Side-chain changes in a minibinder against a HEPN domain protein

The target is a HEPN domain-containing protein from Candidatus Woesearchaeota, and the binder is a 93-residue minibinder. All structures here are predictions, and every outcome is inferred from them, with nothing measured.

Target sequence: MVESALVSEAFRQCETDGMYLTLESVPKGRVRAMVRVAQEDIAALSLLEGAGLHNTMFKIAYDALHTLAGALLLAQKIKPKNHQCLFAYVCSKFPALRIDWGICEQMRSKRNKLHYYGSVVRSAEWKGLEVQMLLYAEALCSEIAGLLD

Starting design: QHHHRRRRRRLRRRELREQIPFQLANLEFFFLLIPVVLSKIRRIVEEGGEEEAEEQLEQLFSLLPRSVRSFFRAVRRVRRLEEEEAEEEAAAA

Predicted starting complex, target first:
Amino acid sequence: MVESALVSEAFRQCETDGMYLTLESVPKGRVRAMVRVAQEDIAALSLLEGAGLHNTMFKIAYDALHTLAGALLLAQKIKPKNHQCLFAYVCSKFPALRIDWGICEQMRSKRNKLHYYGSVVRSAEWKGLEVQMLLYAEALCSEIAGLLD
Amino acid sequence: QHHHRRRRRRLRRRELREQIPFQLANLEFFFLLIPVVLSKIRRIVEEGGEEEAEEQLEQLFSLLPRSVRSFFRAVRRVRRLEEEEAEEEAAAA
Repeated sequence: MVESALVSEAFRQCETDGMYLTLESVPKGRVRAMVRVAQEDIAALSLLEGAGLHNTMFKIAYDALHTLAGALLLAQKIKPKNHQCLFAYVCSKFPALRIDWGICEQMRSKRNKLHYYGSVVRSAEWKGLEVQMLLYAEALCSEIAGLLD
Repeated sequence: QHHHRRRRRRLRRRELREQIPFQLANLEFFFLLIPVVLSKIRRIVEEGGEEEAEEQLEQLFSLLPRSVRSFFRAVRRVRRLEEEEAEEEAAAA
């Protein structure tokens, strides 16, 4: 099955289930504030690097990406009801960002296992994702900057 | 109706001026990421992943021109607003 078909199906299911709330206007002040918080959190990852706290670093990076993706949707006057629908919107409507749906689902799965079952993110798992998560953060920031321009 | 139009103009002016520090912070964030990504790239190349590393660096730098354009577009919009205000004041005098 083609990756683009999987993300399109996830997006259409979210639409059918009413998972996207439409806003009347773009709350630009809130969008800017959300971007700044996420940027500060990502900047803080270097403070944790030497301590080997890879599960904490993953949590911070994932929360930052979720915040940035949320800010991007707010710039589109959309508020999603869950994390999967949030990333389905981004991957489906913003293919030029090259944010991979499989990686988004991998990140969400790891966050859920950590949050609900205490399954820590190991060093090798973090190292396999960390550069891509940083690139996604920059791509989202760049897109939001252009939309608010 | 007169008061609503003046209030809308003031809000638009404030919003435009808030764009400059926001867009500058986005450029600063891009440059903050450079040394962090490069340190990870060294590890990836040492592990034999130089094709992946090249793609990641190219992807990162491909985003810079838009961020530069957005910042200077914000500056130019504020300059145009300032010119409009000066013209309105001169016409009222």

The binder lays two helices against a largely helical surface. On its first helix, Glu15 and Glu18 pair with target Arg32, Phe22 packs against target Arg32, Val35 and Leu148, and Lys40 forms salt bridges with target Glu49 and Glu130. On its second, Leu60 and Leu63 lie near target Glu138, while Arg73 and Arg77 pair with target Asp149. All mutations are in the binder.

1. Mutating Leu33 to Pro, Lys40 to Gln and Arg77 to Asp makes the binder's predicted binding much weaker. Neutral Gln40 cannot keep the salt bridges to target Glu49 and Glu130, and Asp77 loses the one to target Asp149. Proline, which tends to disrupt helices, gives up the packing against target Glu138. Any of these could contribute.

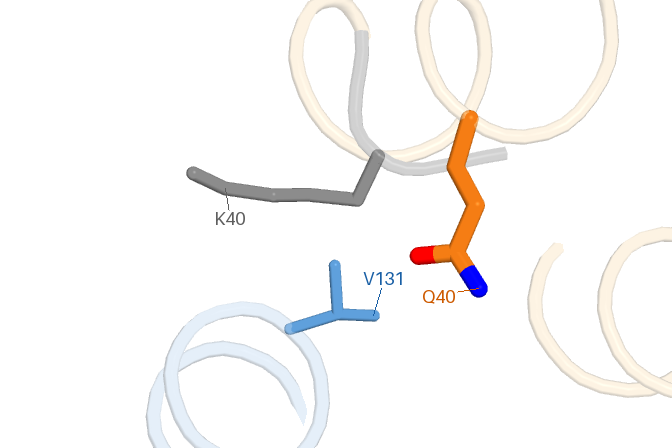
Lys40 to Gln near target Val131, with the old binder laid onto the new pose; in close-ups, old side chains are gray, new ones orange and target residues blue. Dashes in these pictures mark polar contacts in a single prediction; the description keeps to bonds found in a majority of the models.

2. Modelled binding after Lys40 to Thr, Ile44 to Val and Ser70 to Asp deteriorates sharply. Thr40 still packs on target Val131 but forms neither salt bridge, and Val44 has no lasting contact. Asp70 brings a negative charge close to target Asp149. Lost attraction and added repulsion probably act together.

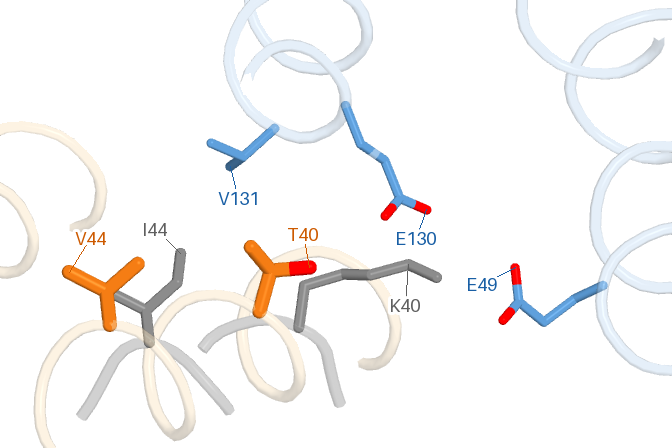
Lys40 to Thr and Ile44 to Val, with target Glu49, Glu130 and Val131.

3. Consider Glu15 to Asp, Leu32 to Trp and Gln59 to Met. Together they help predicted binding. Asp15 pairs with target Lys28 as well as Arg32, and the broad Trp32 ring covers target Ile42 in addition to Ala43. Where Gln59 only grazed the surface, Met59 packs against target Arg98, Leu135 and Tyr136. Greater nonpolar burial is a plausible cause, though the contributions cannot be separated. This mutant becomes the best design so far.

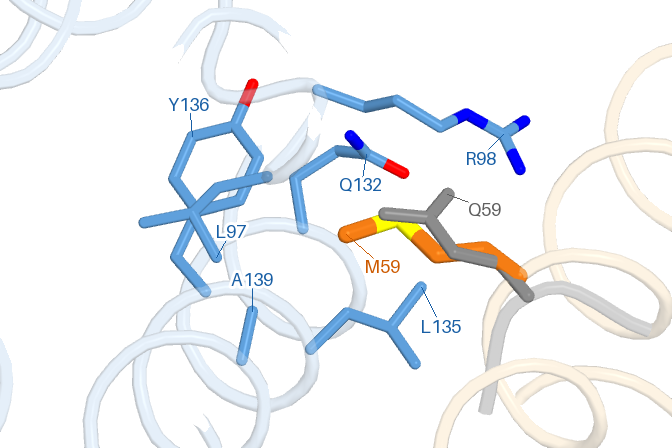
Gln59 to Met among target Leu97, Arg98, Gln132, Leu135, Tyr136 and Ala139.

4. For the mutant with Val45 to Ile, Pro65 to Gly and Arg66 to Ala, predicted affinity increases. Positions 45 and 65 make no lasting target contact, and Ala66 gives up a salt bridge to target Glu143. However, the binder shifts, bringing Phe29 and Phe30 against target Cys141. Removing a proline and a long side chain may let the second helix settle differently. These mutations are carried forward in the best design so far.

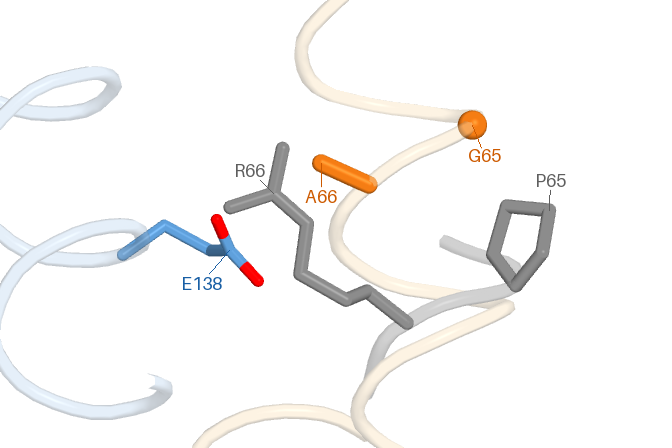
Arg66 to Ala and Pro65 to Gly, with target Glu138 and the old binder laid onto the new pose.

5. With Gln23 to Phe, Glu47 to Leu and Ala66 to Ser, computed binding is worse than that of the best design so far. Phe23 packs on target Ala145 and Asp149 but cannot make glutamine's hydrogen bond to the Ala145 backbone. Leu47 and Ser66 contribute little contact. The binder shifts, and Phe29 and Phe30 leave target Cys141.

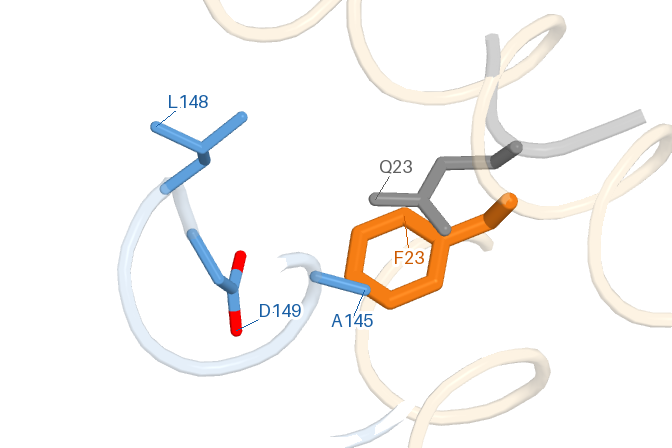
Gln23 to Phe beside target Ala145, Leu148 and Asp149.

6. Given Glu18 to Asp, Gln19 to Ala and Val78 to Ile, predicted binding stays about level. The shorter Asp18 loses its salt bridge to target Arg32, Ala19 only brushes target Asp149, and position 78 stays out of contact. Binder Asp15 regains a pairing with target Lys28, which may compensate. The mutations are not kept.

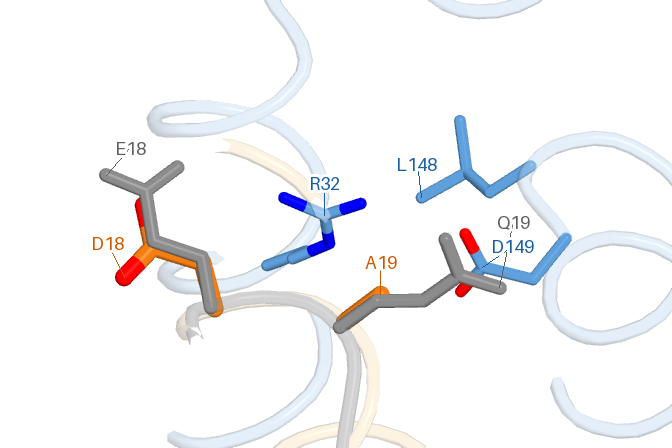
Gln19 to Ala and Glu18 to Asp, with target Arg32, Leu148 and Asp149.

7. Changing Glu18 to Leu, Gln23 to Ile and Lys40 to Trp is predicted to make the design bind far worse. Nonpolar side chains replace the partners of target Arg32, the Ala145 backbone, Glu49 and Glu130. None finds a lasting contact, and the binder adopts a different pose, suggesting that these polar interactions collectively help position it.

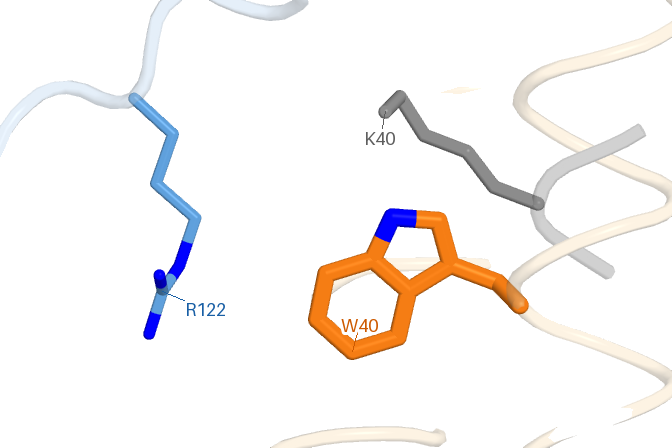
Lys40 to Trp with target Arg122, the old binder laid onto the new pose.

8. Expected binding after Gln19 to Ala, Asn26 to Ala and Val78 to Ile remains comparable, and the best design so far is unchanged. Ala19 and Ile78 again offer little contact. Ala26 loses the hydrogen bond to target Gln39, so that bond appears dispensable in this setting.

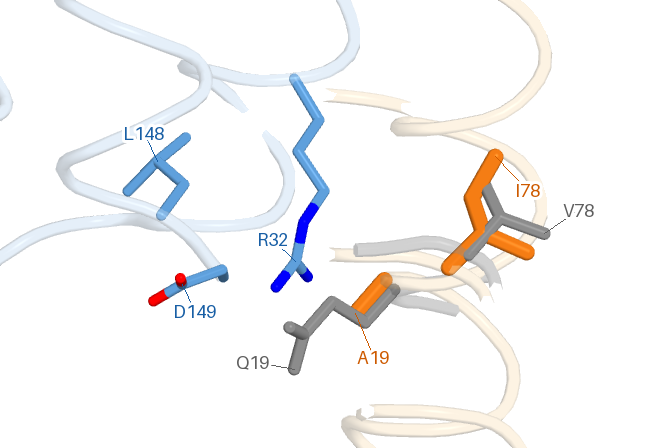
Gln19 to Ala and Val78 to Ile, with target Arg32, Leu148 and Asp149.

9. Take Met59 to Leu, Leu63 to Asn and Arg77 to Tyr. They hurt predicted binding severely. Leu59 loses methionine's packing on target Val131, Gln132 and Leu135. Asn63 hydrogen-bonds to target Glu138 and Ser142 but abandons Leu134 and Leu135, while Tyr77 loses the salt bridge to target Asp149. In the shifted pose, new hydrogen bonds seem a poor exchange for nonpolar packing and a charge pair.

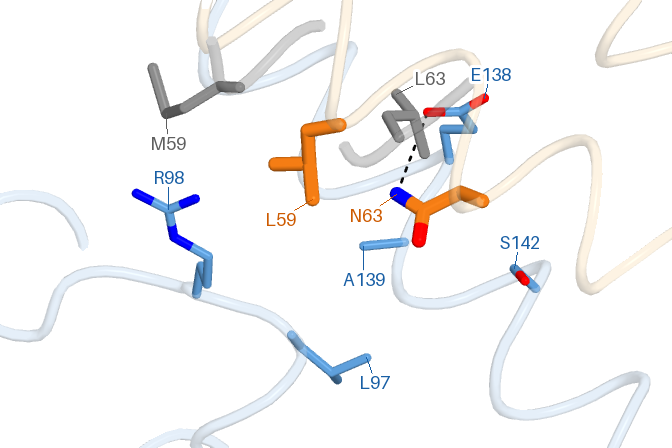
Leu63 to Asn and Met59 to Leu near target Leu97, Arg98, Glu138, Ala139 and Ser142, with the old binder laid onto the new pose.

10. For the mutant carrying Phe22 to Tyr, Phe30 to Trp and Lys40 to Met, predicted affinity decreases greatly. The binder cannot be placed reliably, so its new contacts are unknown. Tyrosine adds a hydroxyl where Phe22 met target Val35 and Leu148, tryptophan adds bulk near target Cys141, and methionine removes the charge facing target Glu49 and Glu130. Each is a possible cause.

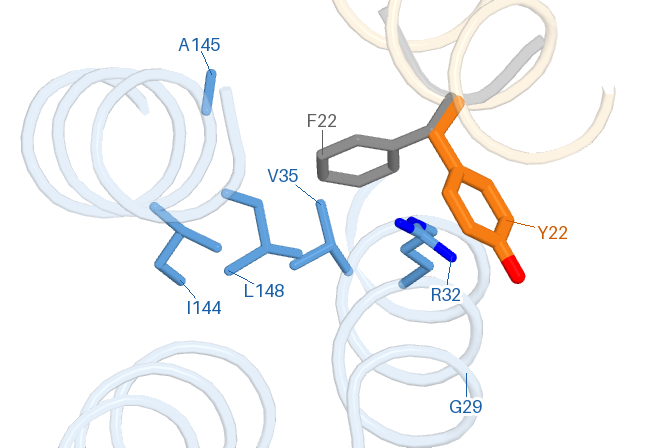
Phe22 to Tyr laid onto the earlier design's pose, with target Arg32, Val35, Ile144, Ala145 and Leu148.

11. With Asn26 to Met, Phe30 to Arg and Leu63 to Val, modelled binding falls far below that of the best design so far. Met26 packs on target Val35 and Gln39, and Arg30 trades aromatic packing for a salt bridge to target Glu138. The shorter Val63 keeps target Leu135 but loses Leu134 and Glu138. Thinner packing may outweigh the gains.

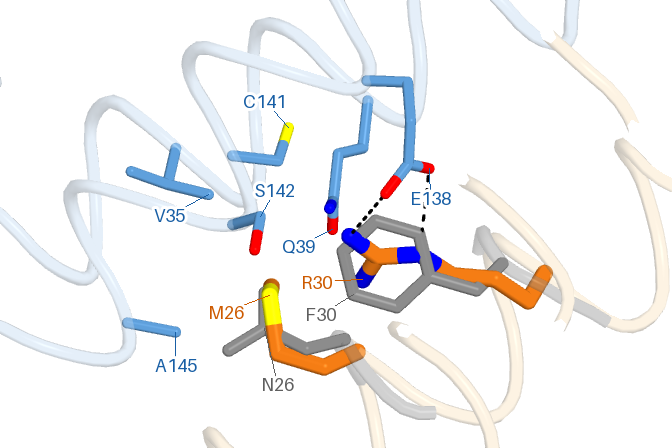
Phe30 to Arg and Asn26 to Met, with target Val35, Gln39, Glu138, Cys141, Ser142 and Ala145.

12. Given Leu16 to Ile, Gln19 to Ala and Phe30 to Asn, computed binding holds roughly steady, and the mutant is not adopted. Ile16 and Ala19 make little or no contact. Asn30 loses the ring's packing on target Glu138, Cys141 and Ser142, and binder Lys40 loses its bridge to target Glu49. The contacts do not explain this tolerance, but a ring at 30 appears optional.

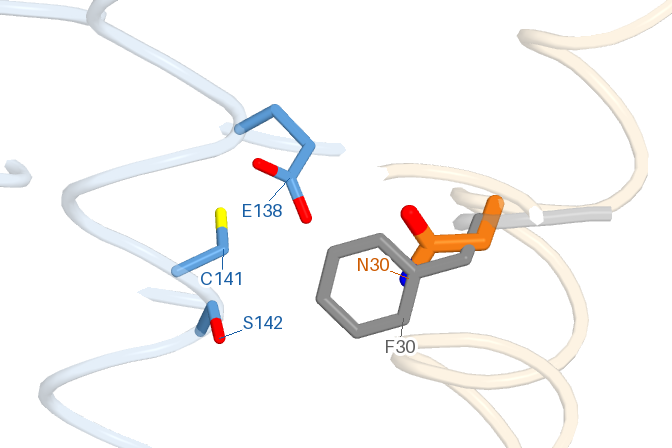
Phe30 to Asn beside target Glu138, Cys141 and Ser142.

13. Mutating Gln23 to Arg, Leu63 to Ile and Ser67 to Thr makes predicted binding weaker. Arg23 keeps the bond to the target's Ala145 backbone and adds a salt bridge to Asp149, but binder Arg80 loses its own bridge to that residue. Ile63 stops packing on target Glu138, which Thr67, like serine, only grazes. Leucine's shape may suit position 63 better.

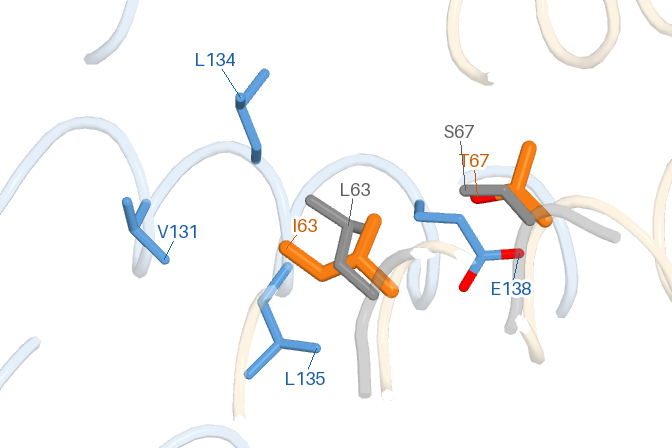
Leu63 to Ile and Ser67 to Thr, with target Val131, Leu134, Leu135 and Glu138.

14. Predicted binding after Glu18 to Leu, Gln56 to Phe and Arg77 to Lys deteriorates. Phe56 exchanges a hydrogen bond to the target's Lys127 backbone for packing on Val131, Gln132 and Leu135. Leu18 loses the salt bridge to target Arg32, and Lys77, though still positive, loses the one to target Asp149. The pose shifts, and the added packing apparently fails to compensate.

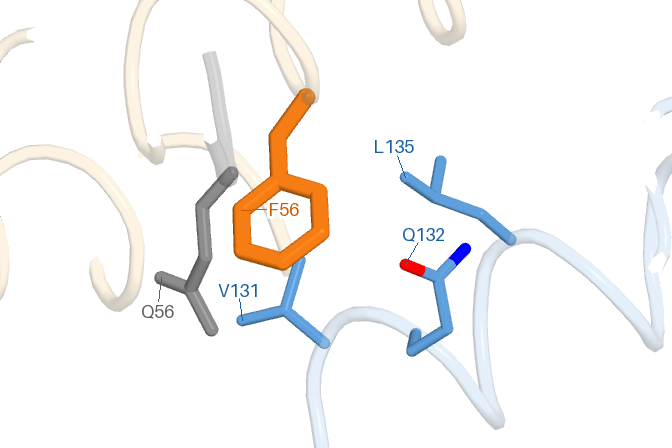
Gln56 to Phe with target Val131, Gln132 and Leu135, the old binder laid onto the new pose.

15. Consider Asn26 to Ala, Trp32 to Phe and Arg43 to Lys. They hurt modelled binding, and the binder shifts. The smaller Phe32 touches target Ala43 but no longer Ile42, and Lys43 loses arginine's salt bridge to target Glu49. Since Ala26 was tolerated in mutant 8, these two losses are the likelier causes.

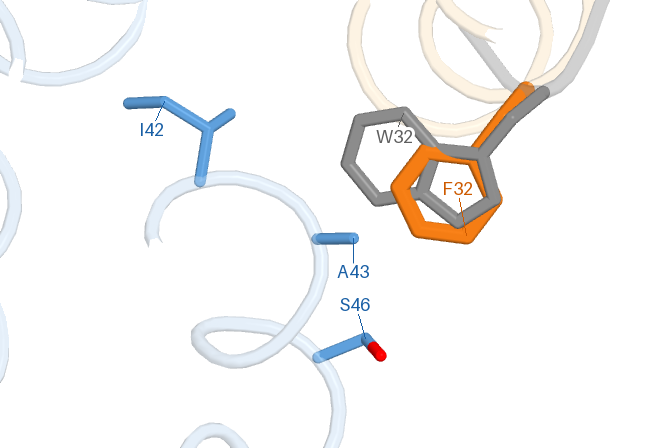
Trp32 to Phe beside target Ile42, Ala43 and Ser46.

16. For the mutant with Glu18 to Lys, Arg43 to Leu and Ala66 to Val, expected affinity decreases. Lys18 puts a positive charge where glutamate paired with target Arg32, and Leu43 cannot pair with target Glu49. Val66 only brushes target Ser142. The binder shifts, again taking Phe29 and Phe30 off target Cys141.

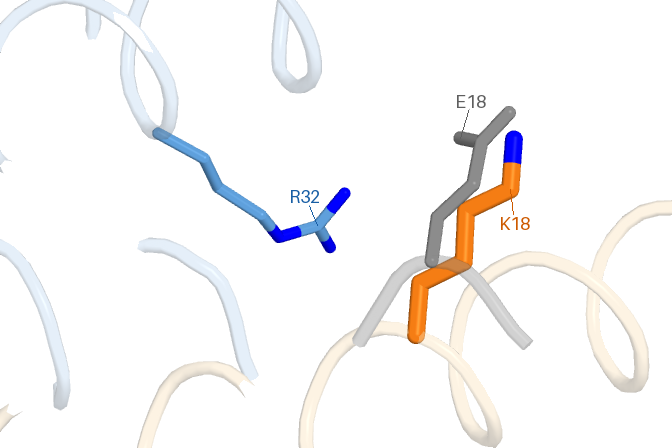
Glu18 to Lys near target Arg32.

17. With Phe22 to Arg, Asn26 to His and Ser70 to His, predicted binding is much worse than that of the best design so far. No reliable pose emerges. Arg22 would bring positive charge to nonpolar target Val35 and Leu148, next to Arg32. Histidine may crowd the sites where Asn26 bonded to target Gln39 and Ser70 to target Glu138 and Ser142.

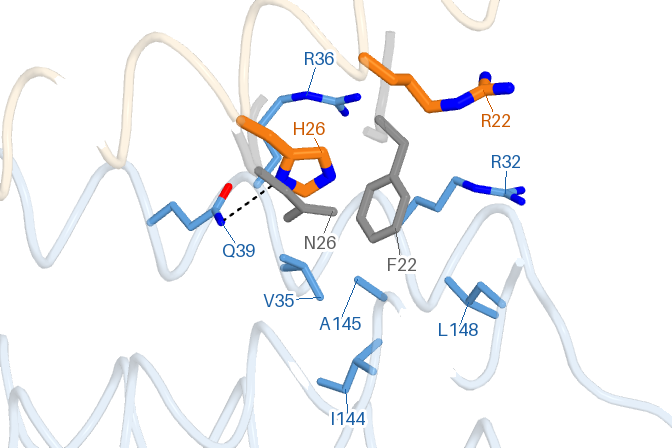
Phe22 to Arg and Asn26 to His, with target Arg32, Val35, Arg36, Gln39, Ile144, Ala145 and Leu148.

18. Given Arg13 to Leu, Asn26 to Ala and Arg43 to Lys, computed binding drops. Position 13 has no lasting contact, Ala26 again loses its bond to target Gln39, and Lys43 again misses target Glu49 in a shifted pose. With Trp32 intact here, suspicion falls on position 43, where arginine's longer reach may matter.

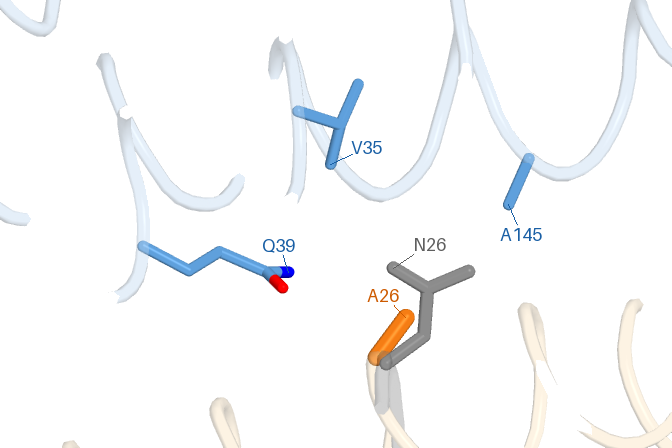
Asn26 to Ala with target Val35, Gln39 and Ala145.

The best design overall is mutant 4, which combines Asp15, Trp32 and Met59 with Ile45, Gly65 and Ala66. It is predicted to bind far better than the starting design, and its interface is modelled with confidence.

Final design: QHHHRRRRRRLRRRDLREQIPFQLANLEFFFWLIPVVLSKIRRIIEEGGEEEAEEQLEMLFSLLGASVRSFFRAVRRVRRLEEEEAEEEAAAA

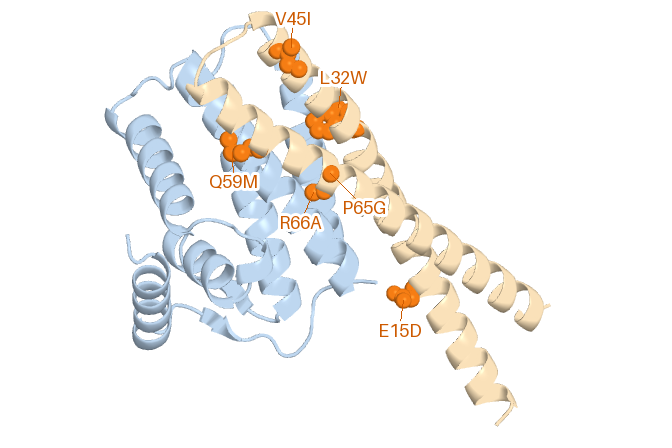
The final complex, with the target pale blue, the binder pale orange and side chains that differ from the start as orange spheres.

Because mutations were tested in groups, the preferences at individual positions remain inferences. The predictions favor a binder that covers the target's nonpolar patches: Phe22 on target Val35 and Leu148, Phe29 and Trp32 around target Ile42, and Met59 and Leu63 over target Val131, Leu134 and Leu135. Around these they favor complementary charges, with Lys40 and Arg43 facing target Glu49 and Glu130, Arg77 facing target Asp149, and acidic residues at 15 and 18 near target Arg32. Gln23, alanine at 66 and a small hydrogen-bonding serine at 70 also appear suitable, while positions 19, 26 and 30 accept certain smaller side chains.

The predictions argue against removing the charge at 40, replacing arginine at 43 or 77 even with lysine, adding polarity at 22, placing polar or β-branched residues at 63, and putting an acid near target Asp149.